# Substitutions in an antibody Fv against venom protein 59.1

The target is venom protein 59.1 from Lychas mucronatus: EQECNCDKSCEPVKDCTFGTAMDKCGCCEVCAVGIGHFCGKFFNNAVCAEGLKCAKLGEGADGEALEICLRA

The starting Fv, numbered sequentially along each chain, is: VH: QVELVQSGAEVKKPGESLKISCKGSGYTSTNSAIGWVRQAPGKGLEWMGIINIDNSYTRYSPSFQGQVTISADKSISTAYLQWSSLKASDTAMYYCARYSNDIPPGVLEYWGQGTLVTVSS VL: DIALTQPASVSGSPGQSITISCTGTSSDIERYFSLSWYQQHPGKAPKLMIYEVSKRPSGVSNRFSGSKSGNTASLTISGLQAEDEADYYCSSLVLSNAKIVFGGGTKLTVL

In silico complex, binder last:
Amino acid sequence: EQECNCDKSCEPVKDCTFGTAMDKCGCCEVCAVGIGHFCGKFFNNAVCAEGLKCAKLGEGADGEALEICLRA
Amino acid sequence: QVELVQSGAEVKKPGESLKISCKGSGYTSTNSAIGWVRQAPGKGLEWMGIINIDNSYTRYSPSFQGQVTISADKSISTAYLQWSSLKASDTAMYYCARYSNDIPPGVLEYWGQGTLVTVSS
Amino acid sequence: DIALTQPASVSGSPGQSITISCTGTSSDIERYFSLSWYQQHPGKAPKLMIYEVSKRPSGVSNRFSGSKSGNTASLTISGLQAEDEADYYCSSLVLSNAKIVFGGGTKLTVL
């Protein structure tokens, strides 16, 4: 089980093609990813750009879903 | 620039094991999604599965679940495709390809040169 | 099974325009995300030619264009040249399981 920890300093963000968003824990500003991109837990907690939602698609053998950014 | 270099061609017999590799370079992101694609002789392309090299999260196409193992070694930016017991029907060209991070959405933008696997008695 | 259907072959003469079709087996077009096209010369890896139905990556000639109508996408090659002779595959991400599917491929012959 993952816990949020905001004690780490944030990496600067620059030249974000799809804009910025707050990371999953709300600790740092990160570059967002666009429509169709992998997101969520197994892709380094990548966060979808404004207007998109990190959608769960299918389930693997371990019960975890692959996630990609789709229109909200 | 982005490059995917695959291990060399293999000639094997049925029942033998095999592990082929795909080494990536030329990109700064370590969060890379690599796919494996099979092409039997004279046939079309078949997607086999995906791996996130950074954490080894893996998803297989249903047709290949249990038939192969996809794995990675993050420290050398390398993905692997592996068989425990080859069959003649595994004879094919195997490509690795990197999913786009810069061209949305999930397309296979960069391809390795392919590894020909021949399995015959 | 969610699939993409292509003609087995098409042919054209230098300078002509030709079109290769790619039809989804499901009429629910929202199942197919981001239709793309790949070119493959014999013995070579595939090369991405079109993504998101109609967009060209940097370095791809504007002779290649893509479009769609309903559940059928089309790749059009104008000003056909000998080097365009290759196999062409359409591909899509199937949203129900995030699986990439390829069409069966179309062999383009330049006569």
């Amino acid at each position: 089980e993952q816990e949020c920890n905001c004690d780490k300093s944030c990496e600067p963000v620059k030249d974000c093609t799809f804009g910025t968003a707050m990371d999953k824990c709300g600790c740092c500003e990160v570059c967002a990813v666009g429509i169709g991109h992998f997101c969520g837990k197994f892709f380094n907690n990548a966060v979808c750009a404004e207007g998109l939602k990190c959608a769960k698609l299918g389930e693997g053998a371990d019960g975890e879903a692959l996630e990609i950014c789709l229109r909200a | 620039q982005v490059e995917l270099v695959q291990s060399g061609a293999e000639v094997k017999k049925p029942g033998e094991s095999l592990k082929i590799s795909c080494k990536g370079s030329g990109y700064t992101s370590t969060n890379s999604a690599i796919g494996w694609v099979r092409q039997a002789p004279g046939k079309g392309l078949e997607w086999m599965g995906i791996i996130n090299i950074d954490n080894s999260y893996t998803r297989y196409s249903p047709s290949f679940q249990g038939q192969v193992t996809i794995s990675a070694d993050k420290s050398i930016s390398t993905a692997y495709l592996q068989w425990s017991s080859l069959k003649a029907s595994d004879t094919a060209m195997y490509y690795c390809a990197r999913y786009s991070n810069d061209i949305p959405p999930g397309v296979l933008e960069y391809w390795g040169q392919g590894t020909l696997v021949t399995v015959s008695s | 099974d969610i699939a993409l259907t292509q003609p087995a072959s098409v042919s054209g003469s230098p300078g002509q325009s030709i079109t290769i079709s790619c039809t989804g087996t499901s009429s629910d077009i929202e199942r197919y995300f981001s239709l793309s096209w790949y070119q493959q010369h014999p013995g070579k890896a595939p090369k991405l030619m079109i993504y998101e139905v109609s967009k060209r990556p940097s370095g791809v000639s504007n002779r290649f264009s893509g479009s769609k109508s309903g559940n059928t996408a089309s790749l059009t090659i104008s000003g056909l040249q000998a080097e365009d002779e290759a196999d062409y595959y359409c591909s899509s991400l199937v949203l129900s399981n995030a699986k990439i599917v390829f069409g069966g491929g179309t062999k383009l012959t330049v006569l």

The site consists mostly of loops. The heavy chain meets target Gly36, His37, Phe38, Phe42, Phe43 and Asn44, while the light chain covers a hydrophobic patch including target Ile35, Leu57, Leu66, Ile68 and Leu70. All structures and binding changes are computed, not measured. Each trial is compared with the best design so far, called the reference.

## Trial 1: heavy-chain His31 and Ser57

Histidine in place of heavy-chain Asn31, with serine in place of heavy-chain Tyr57, is predicted to be neutral. His31 still touches target Phe43 but loses the hydrogen bond to its backbone and the contact with Asn44. Ser57 reaches target Phe42 but not Phe43. A new hydrogen bond from heavy-chain Asn52 to target Asn44 may compensate.

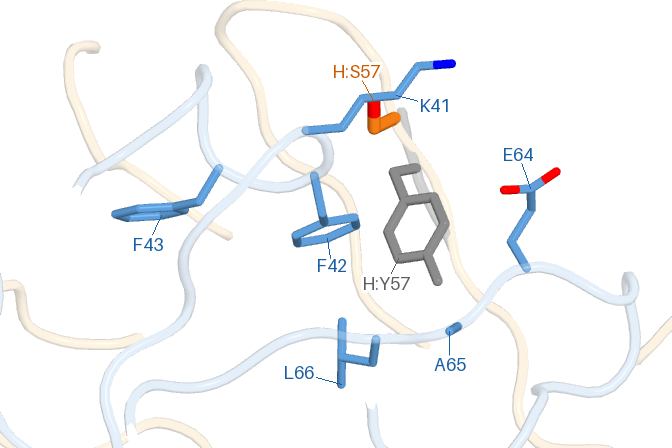
Serine (orange) in place of heavy-chain Tyr57 (gray), with target residues including Phe42 and Phe43 in blue. Here and below, any dashes link polar atoms that lie close in one sampled model; some don't hold up in repeat predictions, and the text doesn't count them.

## Trial 2: light-chain Phe95

Phenylalanine in place of light-chain Leu95 is expected to make little difference. Both side chains rest against target Leu57 and Leu70, suggesting that this patch accepts either hydrophobic shape.

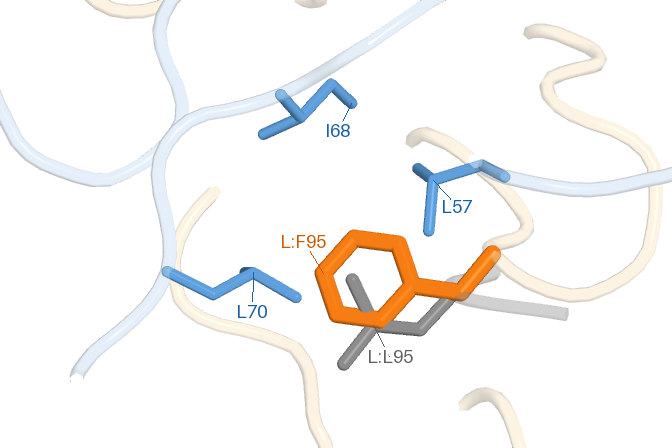
Phenylalanine in place of light-chain Leu95, with target Leu57, Ile68 and Leu70.

## Trial 3: heavy-chain Asp101

Aspartate in place of heavy-chain Asn101 leaves predicted binding about the same. This position hydrogen-bonds to target His37 through its own backbone, which may explain why the added charge is tolerated.

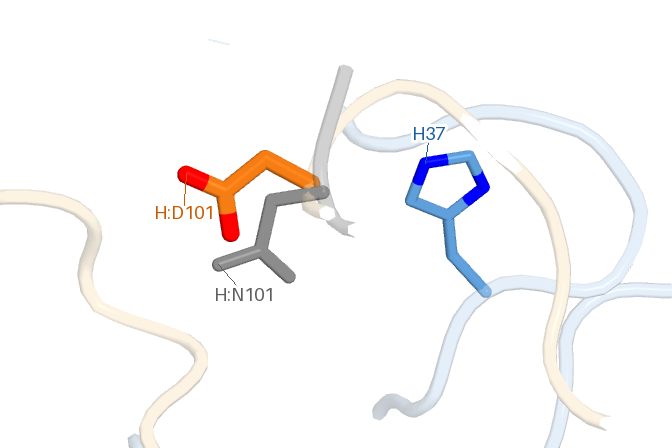
Aspartate in place of heavy-chain Asn101, with target His37.

## Trial 4: heavy-chain Ser31 and light-chain Val93

Serine in place of heavy-chain Asn31, with valine in place of light-chain Leu93, is predicted to weaken binding. Ser31 leaves target Phe43 and Asn44 for His37, and the shorter Val93 no longer reaches target Ile68. Either loss could be responsible.

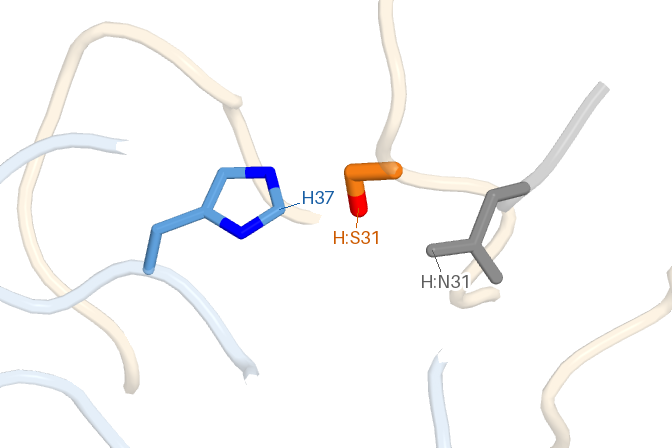
Serine in place of heavy-chain Asn31 near target His37, with the old binder overlaid on the new pose.

## Trial 5: heavy-chain Met99 and Ser101, light-chain Phe95

Methionine in place of heavy-chain Tyr99, serine in place of heavy-chain Asn101 and phenylalanine in place of light-chain Leu95 are predicted to diminish binding slightly. Ser101 keeps the backbone bond to target His37, and Phe95, neutral alone, stays against target Leu57. Met99 only grazes target Phe38, so lost aromatic packing is a plausible cause, though it is not tested separately.

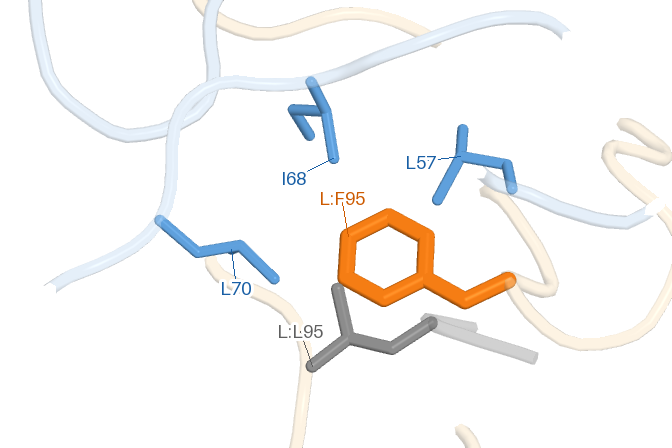
Phenylalanine in place of light-chain Leu95, with target Leu57, Ile68 and Leu70.

## Trial 6: heavy-chain Val52

Valine in place of heavy-chain Asn52 is predicted to be deleterious. Valine retains contact with target Phe43, but its nonpolar side chain cannot reproduce the hydrogen bond to the target Phe42 backbone. That bond probably matters.

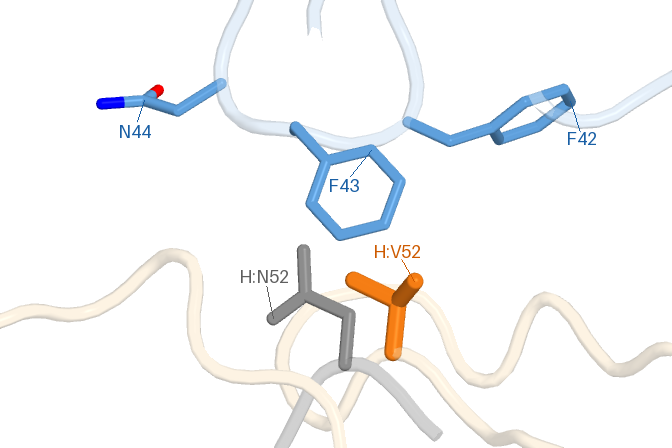
Valine in place of heavy-chain Asn52, with target Phe42, Phe43 and Asn44.

## Trial 7: heavy-chain Tyr55

Tyrosine in place of heavy-chain Asn55 is expected neither to help nor to hurt. It trades a hydrogen bond to the target Phe42 backbone for one to target Gln2. The backbones of heavy-chain Ser29 and Ser32 also gain bonds to target Asn44, perhaps balancing the loss.

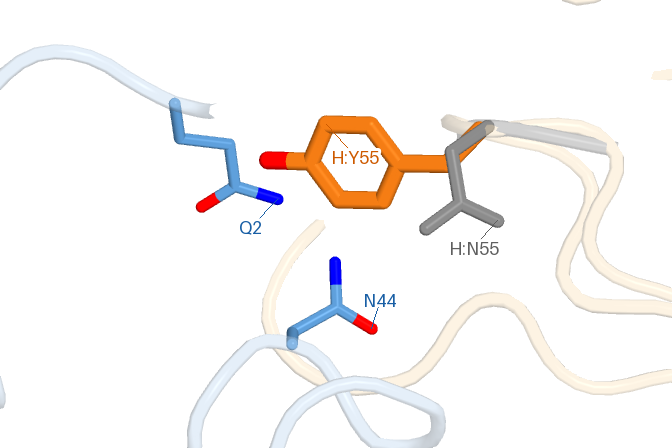
Tyrosine in place of heavy-chain Asn55 near target Gln2 and Asn44, with the old binder overlaid on the new pose.

## Trial 8: heavy-chain Val57 and Leu100, light-chain Met33

Valine in place of heavy-chain Tyr57, leucine in place of heavy-chain Ser100 and methionine in place of light-chain Phe33 are predicted to be neutral together. Val57 keeps target Phe42 but loses Phe43, and Leu100 finds no lasting partner. Met33 keeps target Ile35 and Gly36 but loses Leu70. A new salt bridge from heavy-chain Arg59 to target Asp62 may offset these losses.

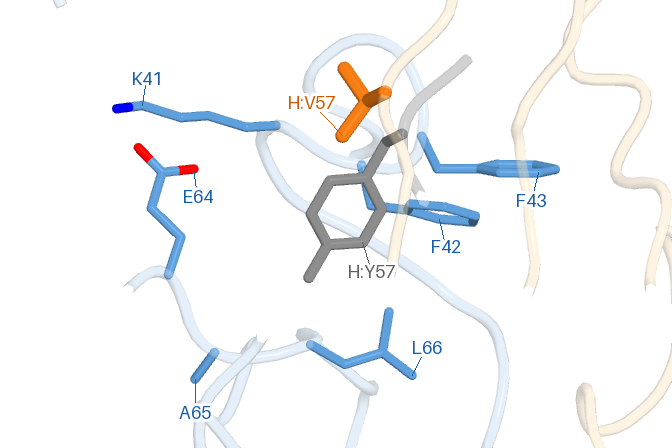
Valine in place of heavy-chain Tyr57, with target Phe42 and Phe43.

## Trial 9: heavy-chain Ile57 and Ser104, light-chain Tyr95

With isoleucine in place of heavy-chain Tyr57, serine in place of heavy-chain Pro104 and tyrosine in place of light-chain Leu95, predicted binding is essentially unchanged. Ile57 exchanges target Phe43 for Lys41 while keeping Phe42, Ser104 meets target Gly36, and Tyr95 holds target Leu57 but not Leu70. Position 57 again appears not to need an aromatic ring. The starting design remains the reference.

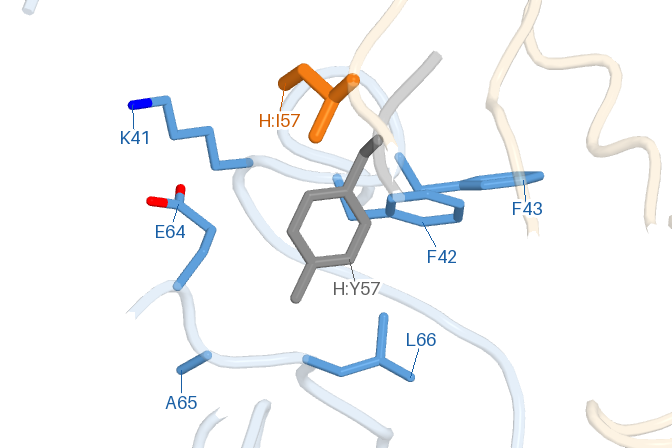
Isoleucine in place of heavy-chain Tyr57, with target Lys41, Phe42 and Phe43.

## Trial 10: heavy-chain Ala58 and Asn104, light-chain Glu31

Alanine in place of heavy-chain Thr58, asparagine in place of heavy-chain Pro104 and glutamate in place of light-chain Arg31 are predicted to boost binding, and all three enter the reference. Pro104 only brushes target Ile35 and His37, whereas Asn104 sits against Gly36. The other two positions have no stable target contact before or after. Ser104 also reaches Gly36 in a neutral trial, so the contacts do not fully explain the gain.

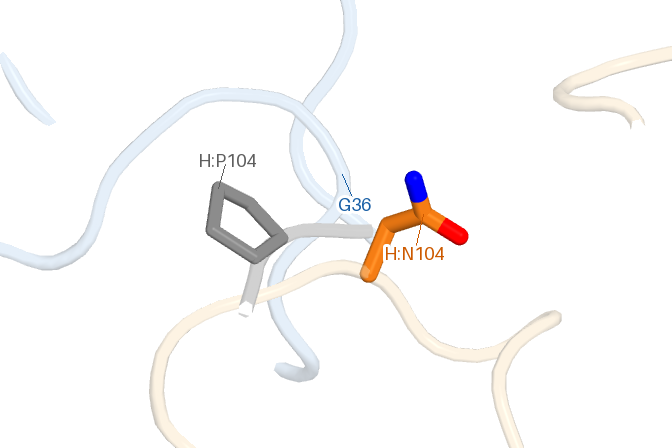
Asparagine in place of heavy-chain Pro104 near target Gly36, with the old binder overlaid on the new pose.

## Trial 11: heavy-chain Ile31

Isoleucine in place of heavy-chain Asn31 is expected to hurt binding. It preserves packing against target Phe43 and Asn44 but lacks the hydrogen bond that Asn31 makes to Asn44 in the current reference. Heavy-chain Asp54 and Asn55 lose their bonds to that residue too. This polar network probably matters, and the neutral His31 variant may be protected by its alternative bond to Asn44.

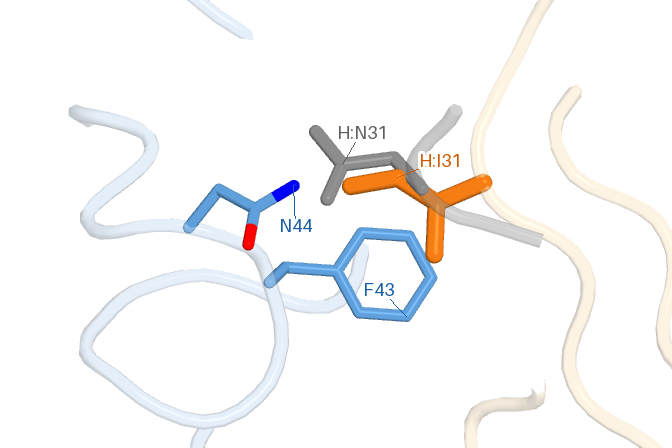
Isoleucine in place of heavy-chain Asn31, with target Phe43 and Asn44.

## Trial 12: heavy-chain Gly105 and light-chain Gly98

Glycine in place of both heavy-chain Pro105 and light-chain Ala98 is predicted to be beneficial, and the pair is carried forward. Pro105 lies against target Gly36, His37, Phe38 and Ile68, whereas Gly105 forms a backbone-to-backbone hydrogen bond with Gly36. Gly98 largely withdraws from target Leu57 and Leu66, while light-chain Ser96 gains a backbone bond to target Gly58. Glycine's flexibility and small size may let the backbones pair better, but neither substitution can be credited alone.

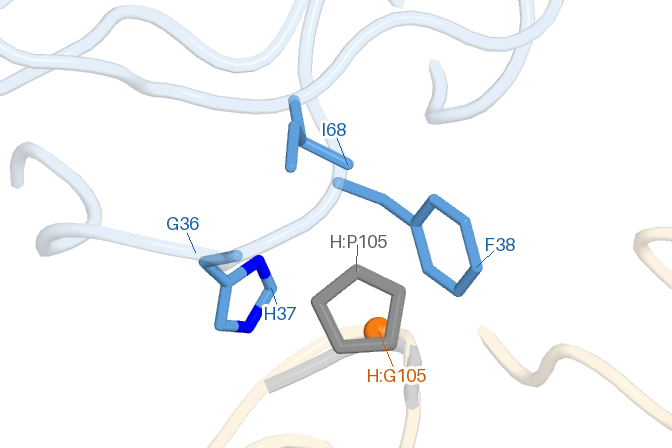
Glycine in place of heavy-chain Pro105, with target Gly36, His37, Phe38 and Ile68.

## Trial 13: heavy-chain Met31, light-chain Thr97 and Val98

Methionine in place of heavy-chain Asn31, threonine in place of light-chain Asn97 and valine in place of light-chain Gly98 are predicted to diminish binding. Met31 touches target Phe43 but forfeits the hydrogen bonds to its backbone and to Asn44. Thr97 loses only marginal contacts, and Val98 restores packing against target Leu57 and Leu66. By analogy with Ile31, the lost bonds are a likely contributor.

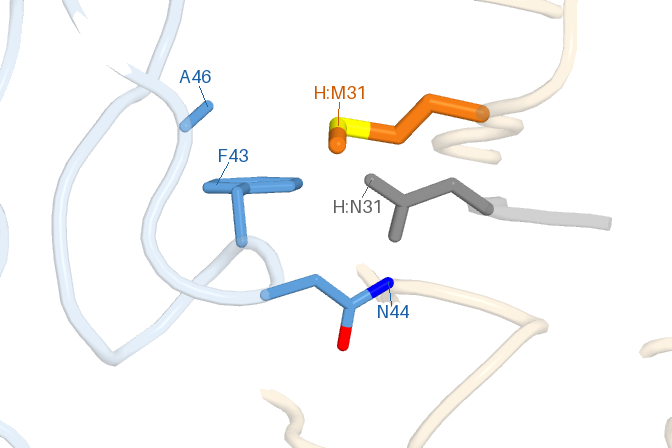
Methionine in place of heavy-chain Asn31, with target Phe43, Asn44 and Ala46.

## Trial 14: heavy-chain Trp51 and Tyr59, light-chain Ser33

Tryptophan in place of heavy-chain Ile51, tyrosine in place of heavy-chain Arg59 and serine in place of light-chain Phe33 are predicted to be deleterious. Trp51 makes no lasting contact, and Tyr59 spreads over target Gly58 to Gly60 but loses arginine's bond to the target Glu64 backbone. Ser33 gives up target Gly36, Ile68 and Leu70. The Fv also moves, detaching heavy-chain Asn31 from target Phe43, so no single cause can be assigned.

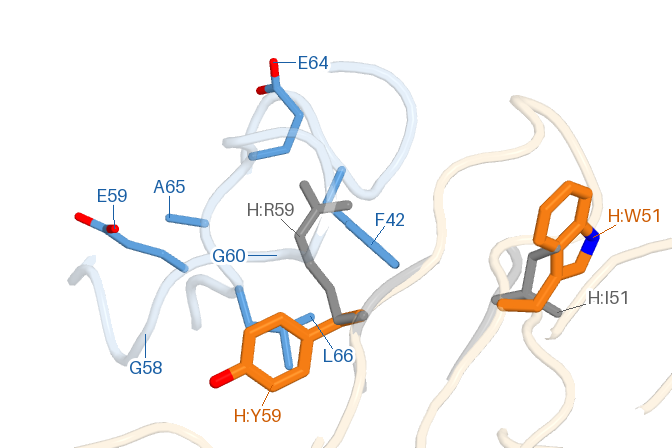
Tyrosine in place of heavy-chain Arg59 and tryptophan in place of heavy-chain Ile51, with target Phe42, Gly58 to Gly60, Glu64 and Leu66.

## Trial 15: heavy-chain Arg57

Arginine in place of heavy-chain Tyr57 is predicted to strengthen binding and joins the reference. It preserves tyrosine's contacts with target Lys41 and Phe42 and adds a hydrogen bond to the target Gly63 backbone. Its long stem and polar tip probably supply a reach that serine, valine and isoleucine lack, although those appear only in combinations on an earlier reference.

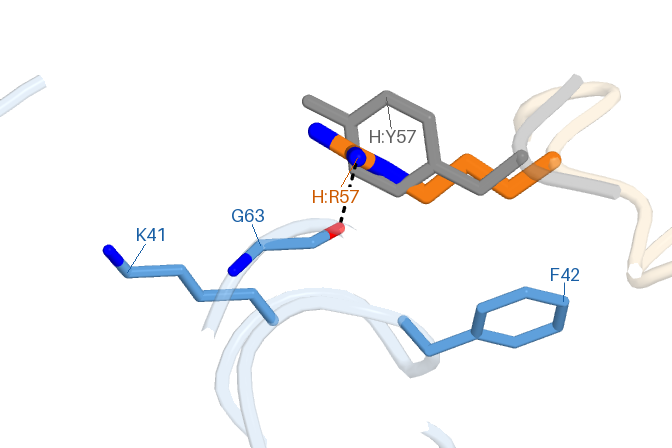
Arginine in place of heavy-chain Tyr57, with target Lys41, Phe42 and Gly63.

## The combined substitutions

The best design carries heavy-chain Arg57, Ala58, Asn104 and Gly105 with light-chain Glu31 and Gly98: VH: QVELVQSGAEVKKPGESLKISCKGSGYTSTNSAIGWVRQAPGKGLEWMGIINIDNSRARYSPSFQGQVTISADKSISTAYLQWSSLKASDTAMYYCARYSNDINGGVLEYWGQGTLVTVSS VL: DIALTQPASVSGSPGQSITISCTGTSSDIEEYFSLSWYQQHPGKAPKLMIYEVSKRPSGVSNRFSGSKSGNTASLTISGLQAEDEADYYCSSLVLSNGKIVFGGGTKLTVL

It is predicted to bind far better than the starting Fv, and its interface is modelled with confidence.

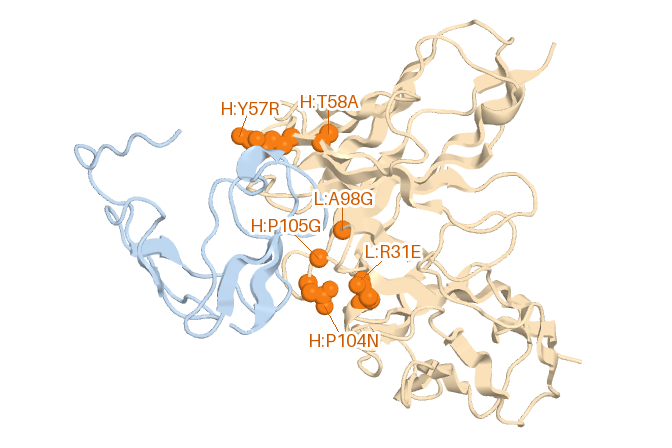
The final complex, with the target pale blue, the binder pale orange and the substituted side chains as orange spheres.

The predictions favor a binder that hydrogen-bonds to the target's loop backbones while covering nearby hydrophobic side chains. Around target Phe42 to Asn44, this means asparagine at heavy-chain 31 and 52, supported by polar residues at 54 and 55. Arginine suits heavy-chain 57 and 59, where it combines packing with bonds to the target backbone. Glycines at heavy-chain 105 and light-chain 98 are favored as a pair.

Hydrophobic cover comes from heavy-chain Ile50 and Tyr99 on target Phe38, and from light-chain Phe33, Leu93 and Leu95 across target Leu57, Ile68 and Leu70. Heavy-chain 55 and 101 and light-chain 95 tolerate some variation. The predictions disfavor nonpolar side chains at heavy-chain 31 and 52 and, less certainly, removing the ring at heavy-chain 99 or placing short side chains at light-chain 33 and 93.